Scientist: The target is a bacterial RNA 2',3'-cyclic phosphodiesterase: MGIRSFLAFELPPEIREQIRAVSKELQKSNLPVRWVKVENIHLTIIFLGSVDEDTVDDIKEKVNLVVKRSPAFKIRLNAVGVFPHWRRPRVIWIGLNGDIDRLSNLRDELQKELKSLGFMPEKRPFRPHLTLGRFKGPLDRDEDMKWILDRYHGINSDLYYLNELILYKSDLKPGGPVYTKMATWPLRKENLGAAP

The starting minibinder is: SKVIEALREFERKLLEEPGFYPWLLEFFKLFEPVDDAYEKGRKEEAERLFNERRDKLIEFLKKFIEESDDQDLKKIAKRILEMLEKEQ

The predicted pose of the binder on its target:
Amino acid sequence: MGIRSFLAFELPPEIREQIRAVSKELQKSNLPVRWVKVENIHLTIIFLGSVDEDTVDDIKEKVNLVVKRSPAFKIRLNAVGVFPHWRRPRVIWIGLNGDIDRLSNLRDELQKELKSLGFMPEKRPFRPHLTLGRFKGPLDRDEDMKWILDRYHGINSDLYYLNELILYKSDLKPGGPVYTKMATWPLRKENLGAAP
Amino acid sequence: SKVIEALREFERKLLEEPGFYPWLLEFFKLFEPVDDAYEKGRKEEAERLFNERRDKLIEFLKKFIEESDDQDLKKIAKRILEMLEKEQ
Repeated sequence: MGIRSFLAFELPPEIREQIRAVSKELQKSNLPVRWVKVENIHLTIIFLGSVDEDTVDDIKEKVNLVVKRSPAFKIRLNAVGVFPHWRRPRVIWIGLNGDIDRLSNLRDELQKELKSLGFMPEKRPFRPHLTLGRFKGPLDRDEDMKWILDRYHGINSDLYYLNELILYKSDLKPGGPVYTKMATWPLRKENLGAAP
Repeated sequence: SKVIEALREFERKLLEEPGFYPWLLEFFKLFEPVDDAYEKGRKEEAERLFNERRDKLIEFLKKFIEESDDQDLKKIAKRILEMLEKEQ
């Protein structure tokens, strides 16, 4: 039986607190959403699916080759959005700006290395996002969602660093998924110039 | 219909993990009009919209079965594909 696994960046405390504030405001809107605990919010890079326990060390080796000299990624919060569509949303999320092209390249490089272990590369565009919650059912009123998206189409956010890539194990529990770290790759912050 | 309900179950399963969201977006484009009509109780309209999209849904499911590593979702996709191909 395999281990449900994924590669993701852990969020630093500062960005987590800003996300918490946004999430609390959204929760006042009485949307039919099962909200993700802020501690579980992360930036997923690659979903590996079911992974044989025997393959985990090979995955660690491949990931290390890609990231061993990678500097941290600079990002900021952008906007609240929904998947797949505002009239029939399934997921509510916060989008990101910043080193997005670098993150997309990282995903592509990781997928290239992991292909030799049998993991099929995702061909569709990388759409980085932070999942805030999943809808439990249809909206009572479509207008509520459109109004919320208009309200949060721009979040004024500082730059933060993603500096810790993690290989997570996911176990589904009655209270929601439980994530366990199977490996961690700290990334170095390069020179921290003052933002203009 | 039995096939439409199975497709609705498939969509719900795609929601379980962020790793499925690229598939969810692609599936939604094909299935949303069917699901909307079905959810509103317009069963004859839902069947018509479904029949218009049958070939593309088959193509999607075959692609998903070929590319996905998730055994539970692949089982569901295979079952739906068998239902779709039998009714041709």

All structures and binding effects here are computed predictions, with nothing measured in a laboratory.

The first step is D69L in the binder. What does it do?

Colleague: Asp69 sits in a binder loop, grazing the target's Leu48, Ser50 and Gly118 to Met120. Predicted affinity stays about the same, so the start remains the baseline. Leucine rests against Leu48 and Phe119, but that nonpolar contact seems to add little.

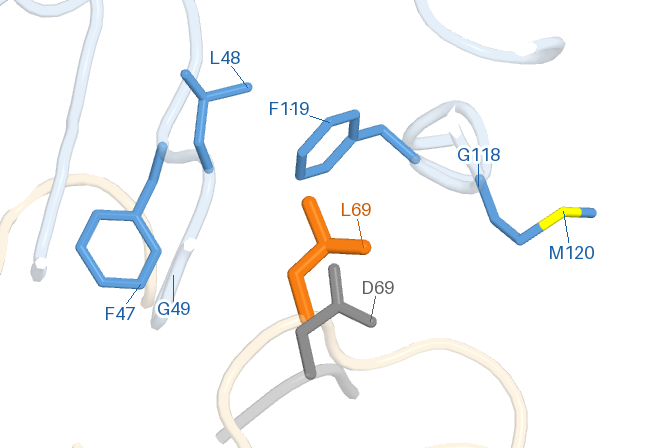
D69L, with the old side chain gray, the new one orange, and target residues including Leu48, Phe119 and Met120 blue. Each close-up shows one of several predicted models, with close polar atoms joined by dashes; some don't hold up in repeat predictions, and the text doesn't count them.

Scientist: What about Y21R, in the binder's second helix?

Colleague: Tyr21 lies against the target's Phe83, Val91 and His129 and hydrogen-bonds to Arg134. The variant is expected to be a weaker binder and is dropped. It has no reliable bound structure, but a positive charge probably suits this partly nonpolar patch beside Arg134 poorly.

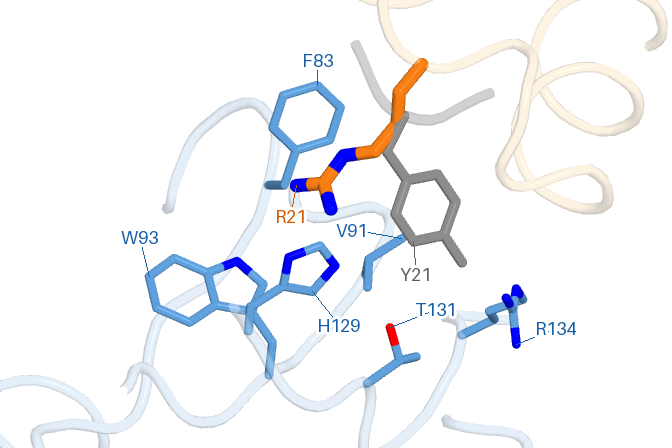
Y21R with the target's Phe83, Val91, His129 and Arg134.

Scientist: And E17S+W23Y?

Colleague: The binder's loop residue Glu17 contacts the target's Arg4 and Phe47, while Trp23, in helix 2, leans on target Arg124. The modelled interaction gets weaker, so the baseline stands. The new contacts are uncertain, and either mutation could be responsible.

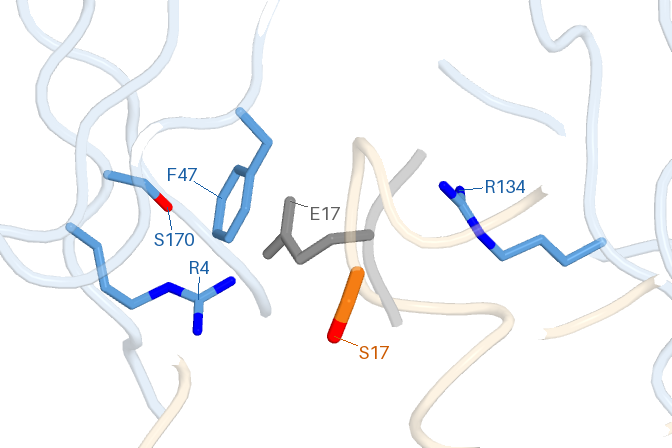
E17S with the target's Arg4, Phe47 and Ser170.

Scientist: How does L15H+F20Q fare?

Colleague: Leu15, in binder helix 1, touches target Arg90, and its backbone hydrogen-bonds to Arg134. Binder Phe20 meets target Phe47. Predicted affinity decreases, and neither mutation is kept. Making both side chains polar may cost useful packing, though the binder cannot be placed reliably and the two effects are not separated.

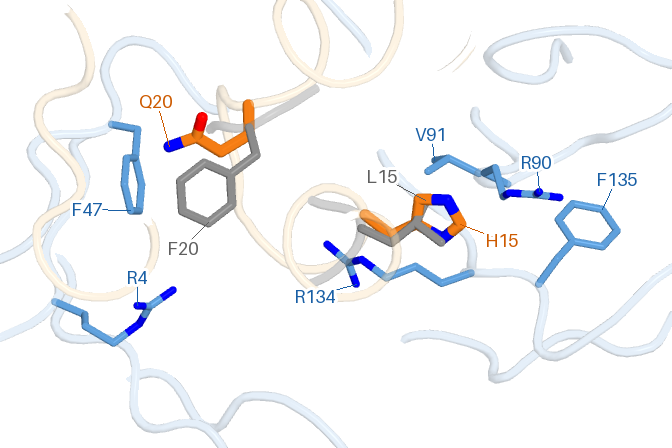
L15H+F20Q with the target's Phe47, Arg90 and Arg134.

Scientist: What happens with L24P?

Colleague: Binder Leu24 only brushes the target's Pro84 and Arg90. The mutation is computed to be unfavorable and is set aside. No dependable binding geometry emerges. Proline lacks the backbone hydrogen that a helix needs, so it probably distorts helix 2, which carries much of the interface.

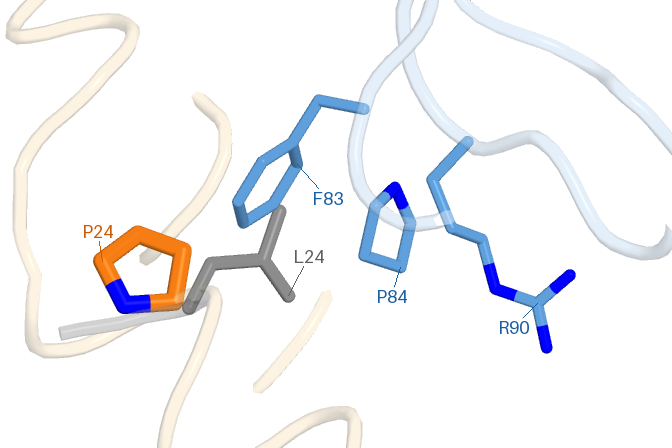
L24P with the target's Phe83, Pro84 and Arg90.

Scientist: What does D69N do?

Colleague: Binder Asp69 still has only glancing contacts around the target's Leu48 and Phe119. Predicted affinity increases, and this becomes the baseline. Asparagine lies against Phe119 and hydrogen-bonds to the backbone of target Met120. Leucine also removed the charge without a gain, so the likely advantage is the amide, which can donate hydrogen bonds as well as accept them.

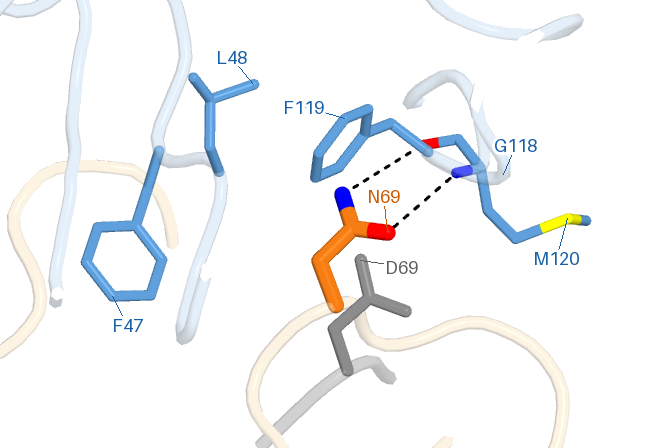
D69N with the target's Leu48, Phe119 and Met120.

Scientist: From there, how about E16D?

Colleague: Glu16, in binder helix 1, just reaches target Arg134. The modelled interaction is essentially unchanged, and the baseline keeps glutamate. Aspartate makes the same marginal contact, which may be why shortening matters little, even though a salt bridge from binder Asp72 to target Arg4 disappears.

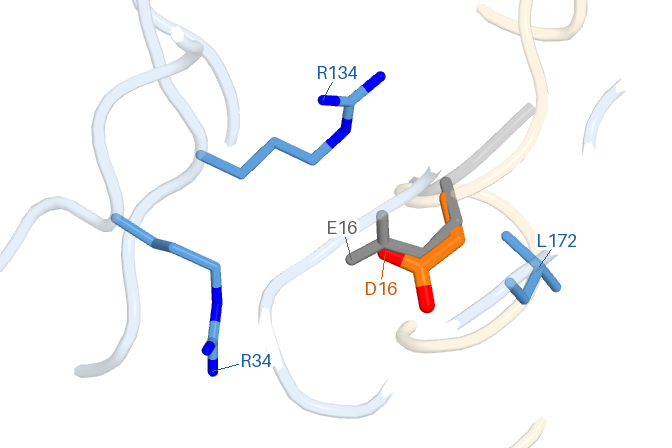
E16D with the target's Arg34, Arg134 and Leu172.

Scientist: And the same exchange in helix 2, E26D?

Colleague: Binder Glu26 forms a salt bridge with target Arg124. This step is computed to be neutral and is not carried forward. Aspartate keeps the bridge, suggesting that the flexible arginine can meet an acid of either length.

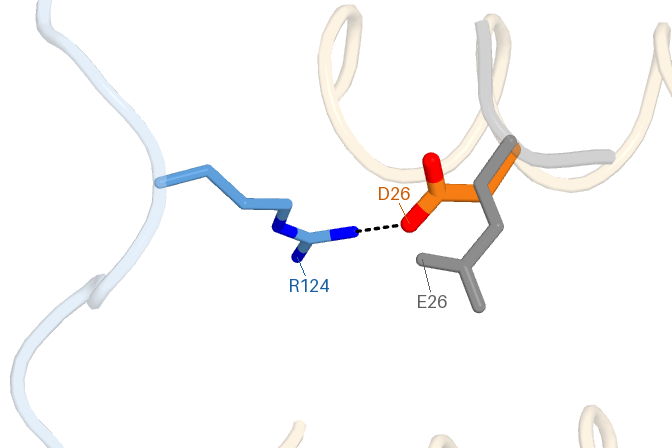
E26D with the target's Arg124.

Scientist: What comes of E16D+N69D?

Colleague: Binder Glu16 skims target Arg134, while binder Asn69 engages the target's Phe119 and the Met120 backbone. Predicted affinity decreases, so the baseline holds. Asp16 finds no stable partner, and Asp69 loses the hydrogen bond. Since E16D alone makes little difference, the reversal at position 69 is the likelier cause.

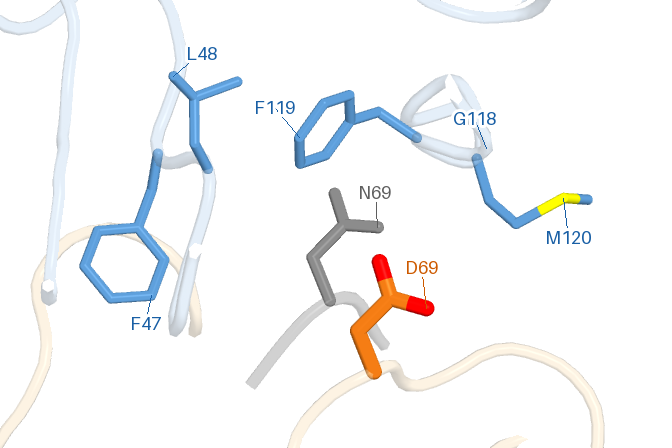
N69D with the target's Leu48, Phe119 and Met120.

Scientist: What about P18D?

Colleague: Pro18 begins binder helix 2 and rests on target Thr44. This variant is expected to be a much stronger binder, and it becomes the baseline. Aspartate hydrogen-bonds to the target's Thr44 and Thr131 and forms a salt bridge with Arg134. A carboxylate plausibly satisfies this cluster of hydroxyls and positive charge as proline cannot. Nearby, binder Glu17 gains a hydrogen bond to target Ser170, which may contribute.

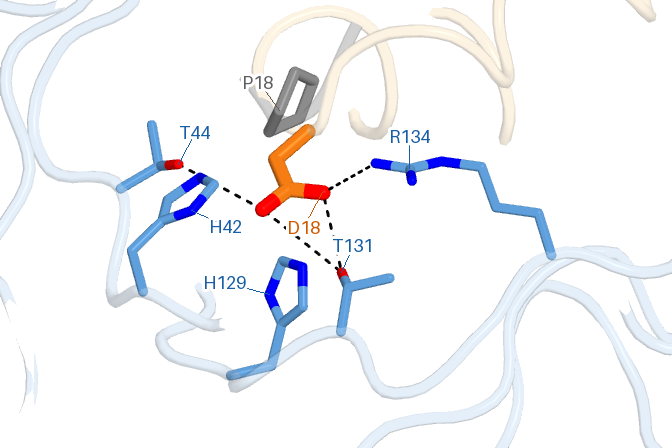
P18D with the target's His42, Thr44, Thr131 and Arg134.

Scientist: How does Y21L+D36E compare with that?

Colleague: Binder Tyr21 contacts the target's Phe83 and Val91 and hydrogen-bonds to Arg134. Farther along helix 2, Asp36 lies against target Arg88 in a salt bridge. The modelled interaction gets stronger, and both mutations join the baseline. Leu21 sits against the target's Phe83 and Arg127, while Glu36 touches Arg88 without the bridge. Binder Asn69 also shifts its hydrogen bonding from target Met120 to the Leu48 and Ser50 backbone. A smaller nonpolar residue may fit better now that binder Asp18 engages Arg134, but neither mutation can be credited alone.

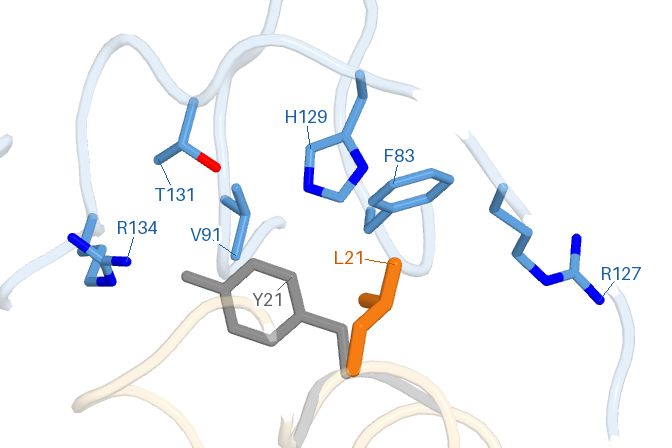
Y21L with the target's Phe83, Val91, Arg127 and Arg134.

Scientist: What does L24F change?

Colleague: Binder Leu24 now lightly touches the target's Arg90 and Val91. Predicted affinity hardly moves, so leucine stays. The ring settles against the target's Pro84 and Arg90, but binder Leu25 loses contact with target Phe83, and binder Phe28 with target Arg88. The gains and losses may cancel.

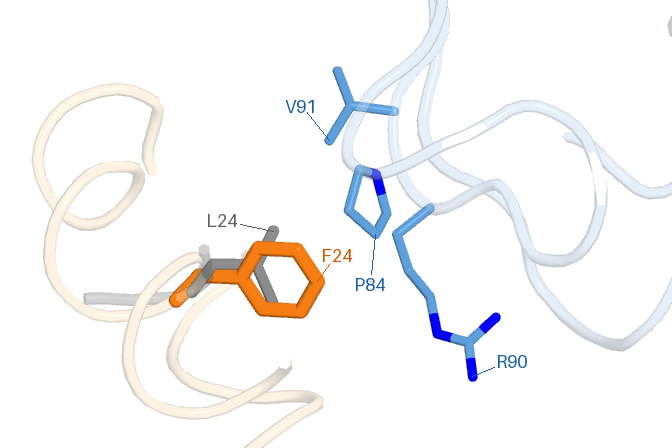
L24F with the target's Pro84, Arg90 and Val91.

Scientist: And the combination F20N+L24F?

Colleague: Binder Phe20 lies against the target's Arg4 and Phe47, and binder Leu24 has the same light contacts. The pair is expected to bind about as well as the baseline, which is retained. Asn20 scarcely reaches Phe47, while Phe24 again meets the target's Pro84 and Arg90. As L24F alone is also neutral, the ring at position 20 seems dispensable in this setting.

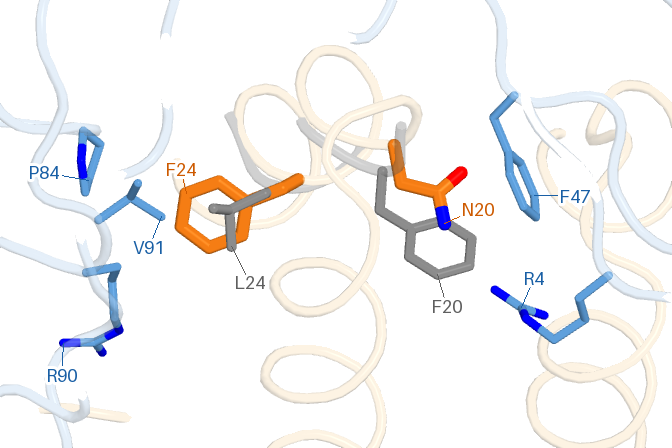
F20N+L24F with the target's Arg4, Phe47, Pro84 and Arg90.

Scientist: How about E36S?

Colleague: Binder Glu36 leans on target Arg88. The modelled interaction holds steady, leaving the baseline as it is. Serine makes only faint contact, perhaps at little cost because the binder's Glu32, Asp35 and Glu39 already pair with that arginine.

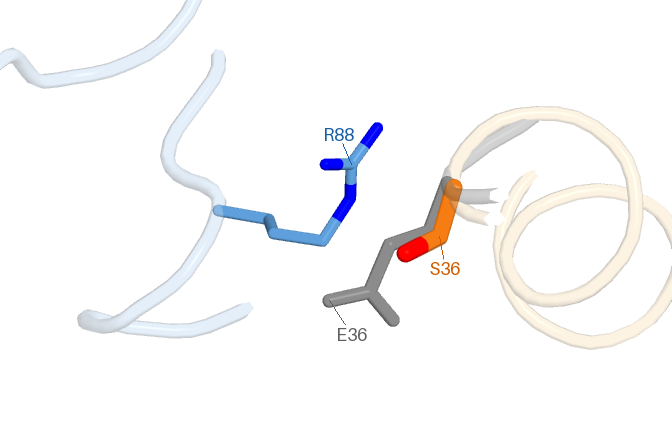
E36S with the target's Arg88.

Scientist: What happens with D18E+W23Y?

Colleague: In the baseline, binder Asp18 hydrogen-bonds to the target's His42 and Thr131 and pairs with Arg134, while binder Trp23 rests on target Arg124. The step is computed to be unfavorable and is not kept. Glu18 still reaches Thr131 and Arg134, trades His42 for target His129 and touches Thr44. Tyr23 stays on Arg124. Elsewhere, the binder's Glu16 and Phe20 lose contacts with target Arg4, and binder Glu17 loses its bond to target Ser170. The longer acid may displace its neighbors, but W23Y appears in an earlier unfavorable pair too and could be responsible.

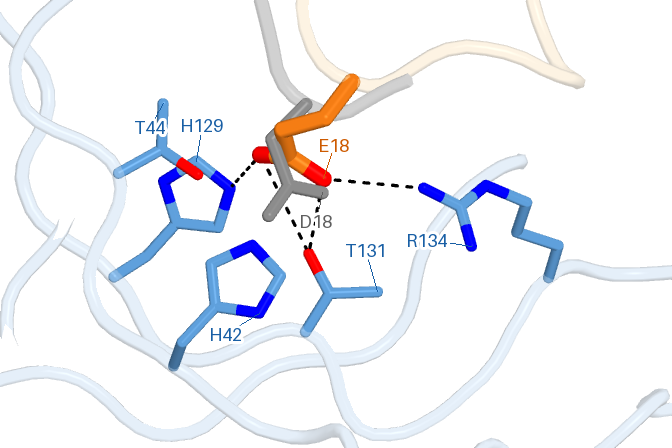
D18E with the target's His42, Thr44, His129, Thr131 and Arg134.

Scientist: Which design ranks best overall?

Colleague: The one carrying P18D+Y21L+D36E+D69N, whose predicted affinity is far above that of the start: SKVIEALREFERKLLEEDGFLPWLLEFFKLFEPVDEAYEKGRKEEAERLFNERRDKLIEFLKKFIEESNDQDLKKIAKRILEMLEKEQ

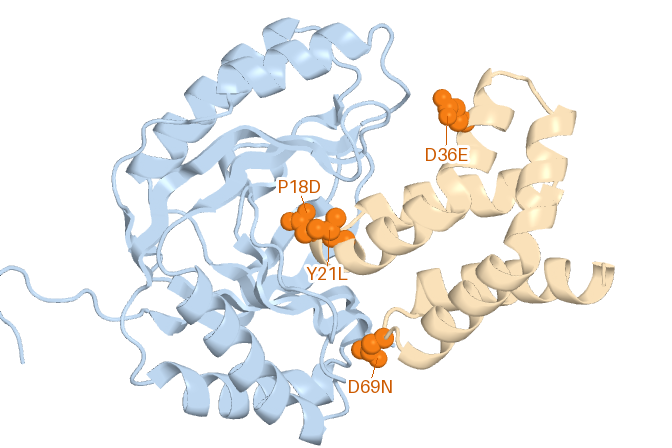
The final complex, with the target pale blue, the binder pale orange and side chains that differ from the start as orange spheres.

Scientist: So what does this target want from a binder?

Colleague: The predictions favor an acidic face against the target's many arginines. The clearest preference is aspartate at binder position 18, reaching the target's His42, Thr131 and Arg134. In the best design, binder acids at 16, 17 and 70 pair with target Arg4, those at 11 and 35 with Arg90, the one at 26 with Arg124, and those at 32, 35 and 39 with Arg88, though most are not probed individually.

Between these charges, the binder's nonpolar Leu21, Leu25 and Phe28 cover the target's Phe83 and Pro84. At binder position 69, the predictions favor a neutral amide that can hydrogen-bond to the target backbone. Shorter acids at 16 and 26, phenylalanine at 24 and serine at 36 are tolerated without predicted gain.

They disfavor arginine at 21, proline within the helix at 24 and aspartate at 69. The pairs E17S+W23Y, L15H+F20Q and D18E+W23Y also lower predicted affinity, although the share of each mutation remains unresolved.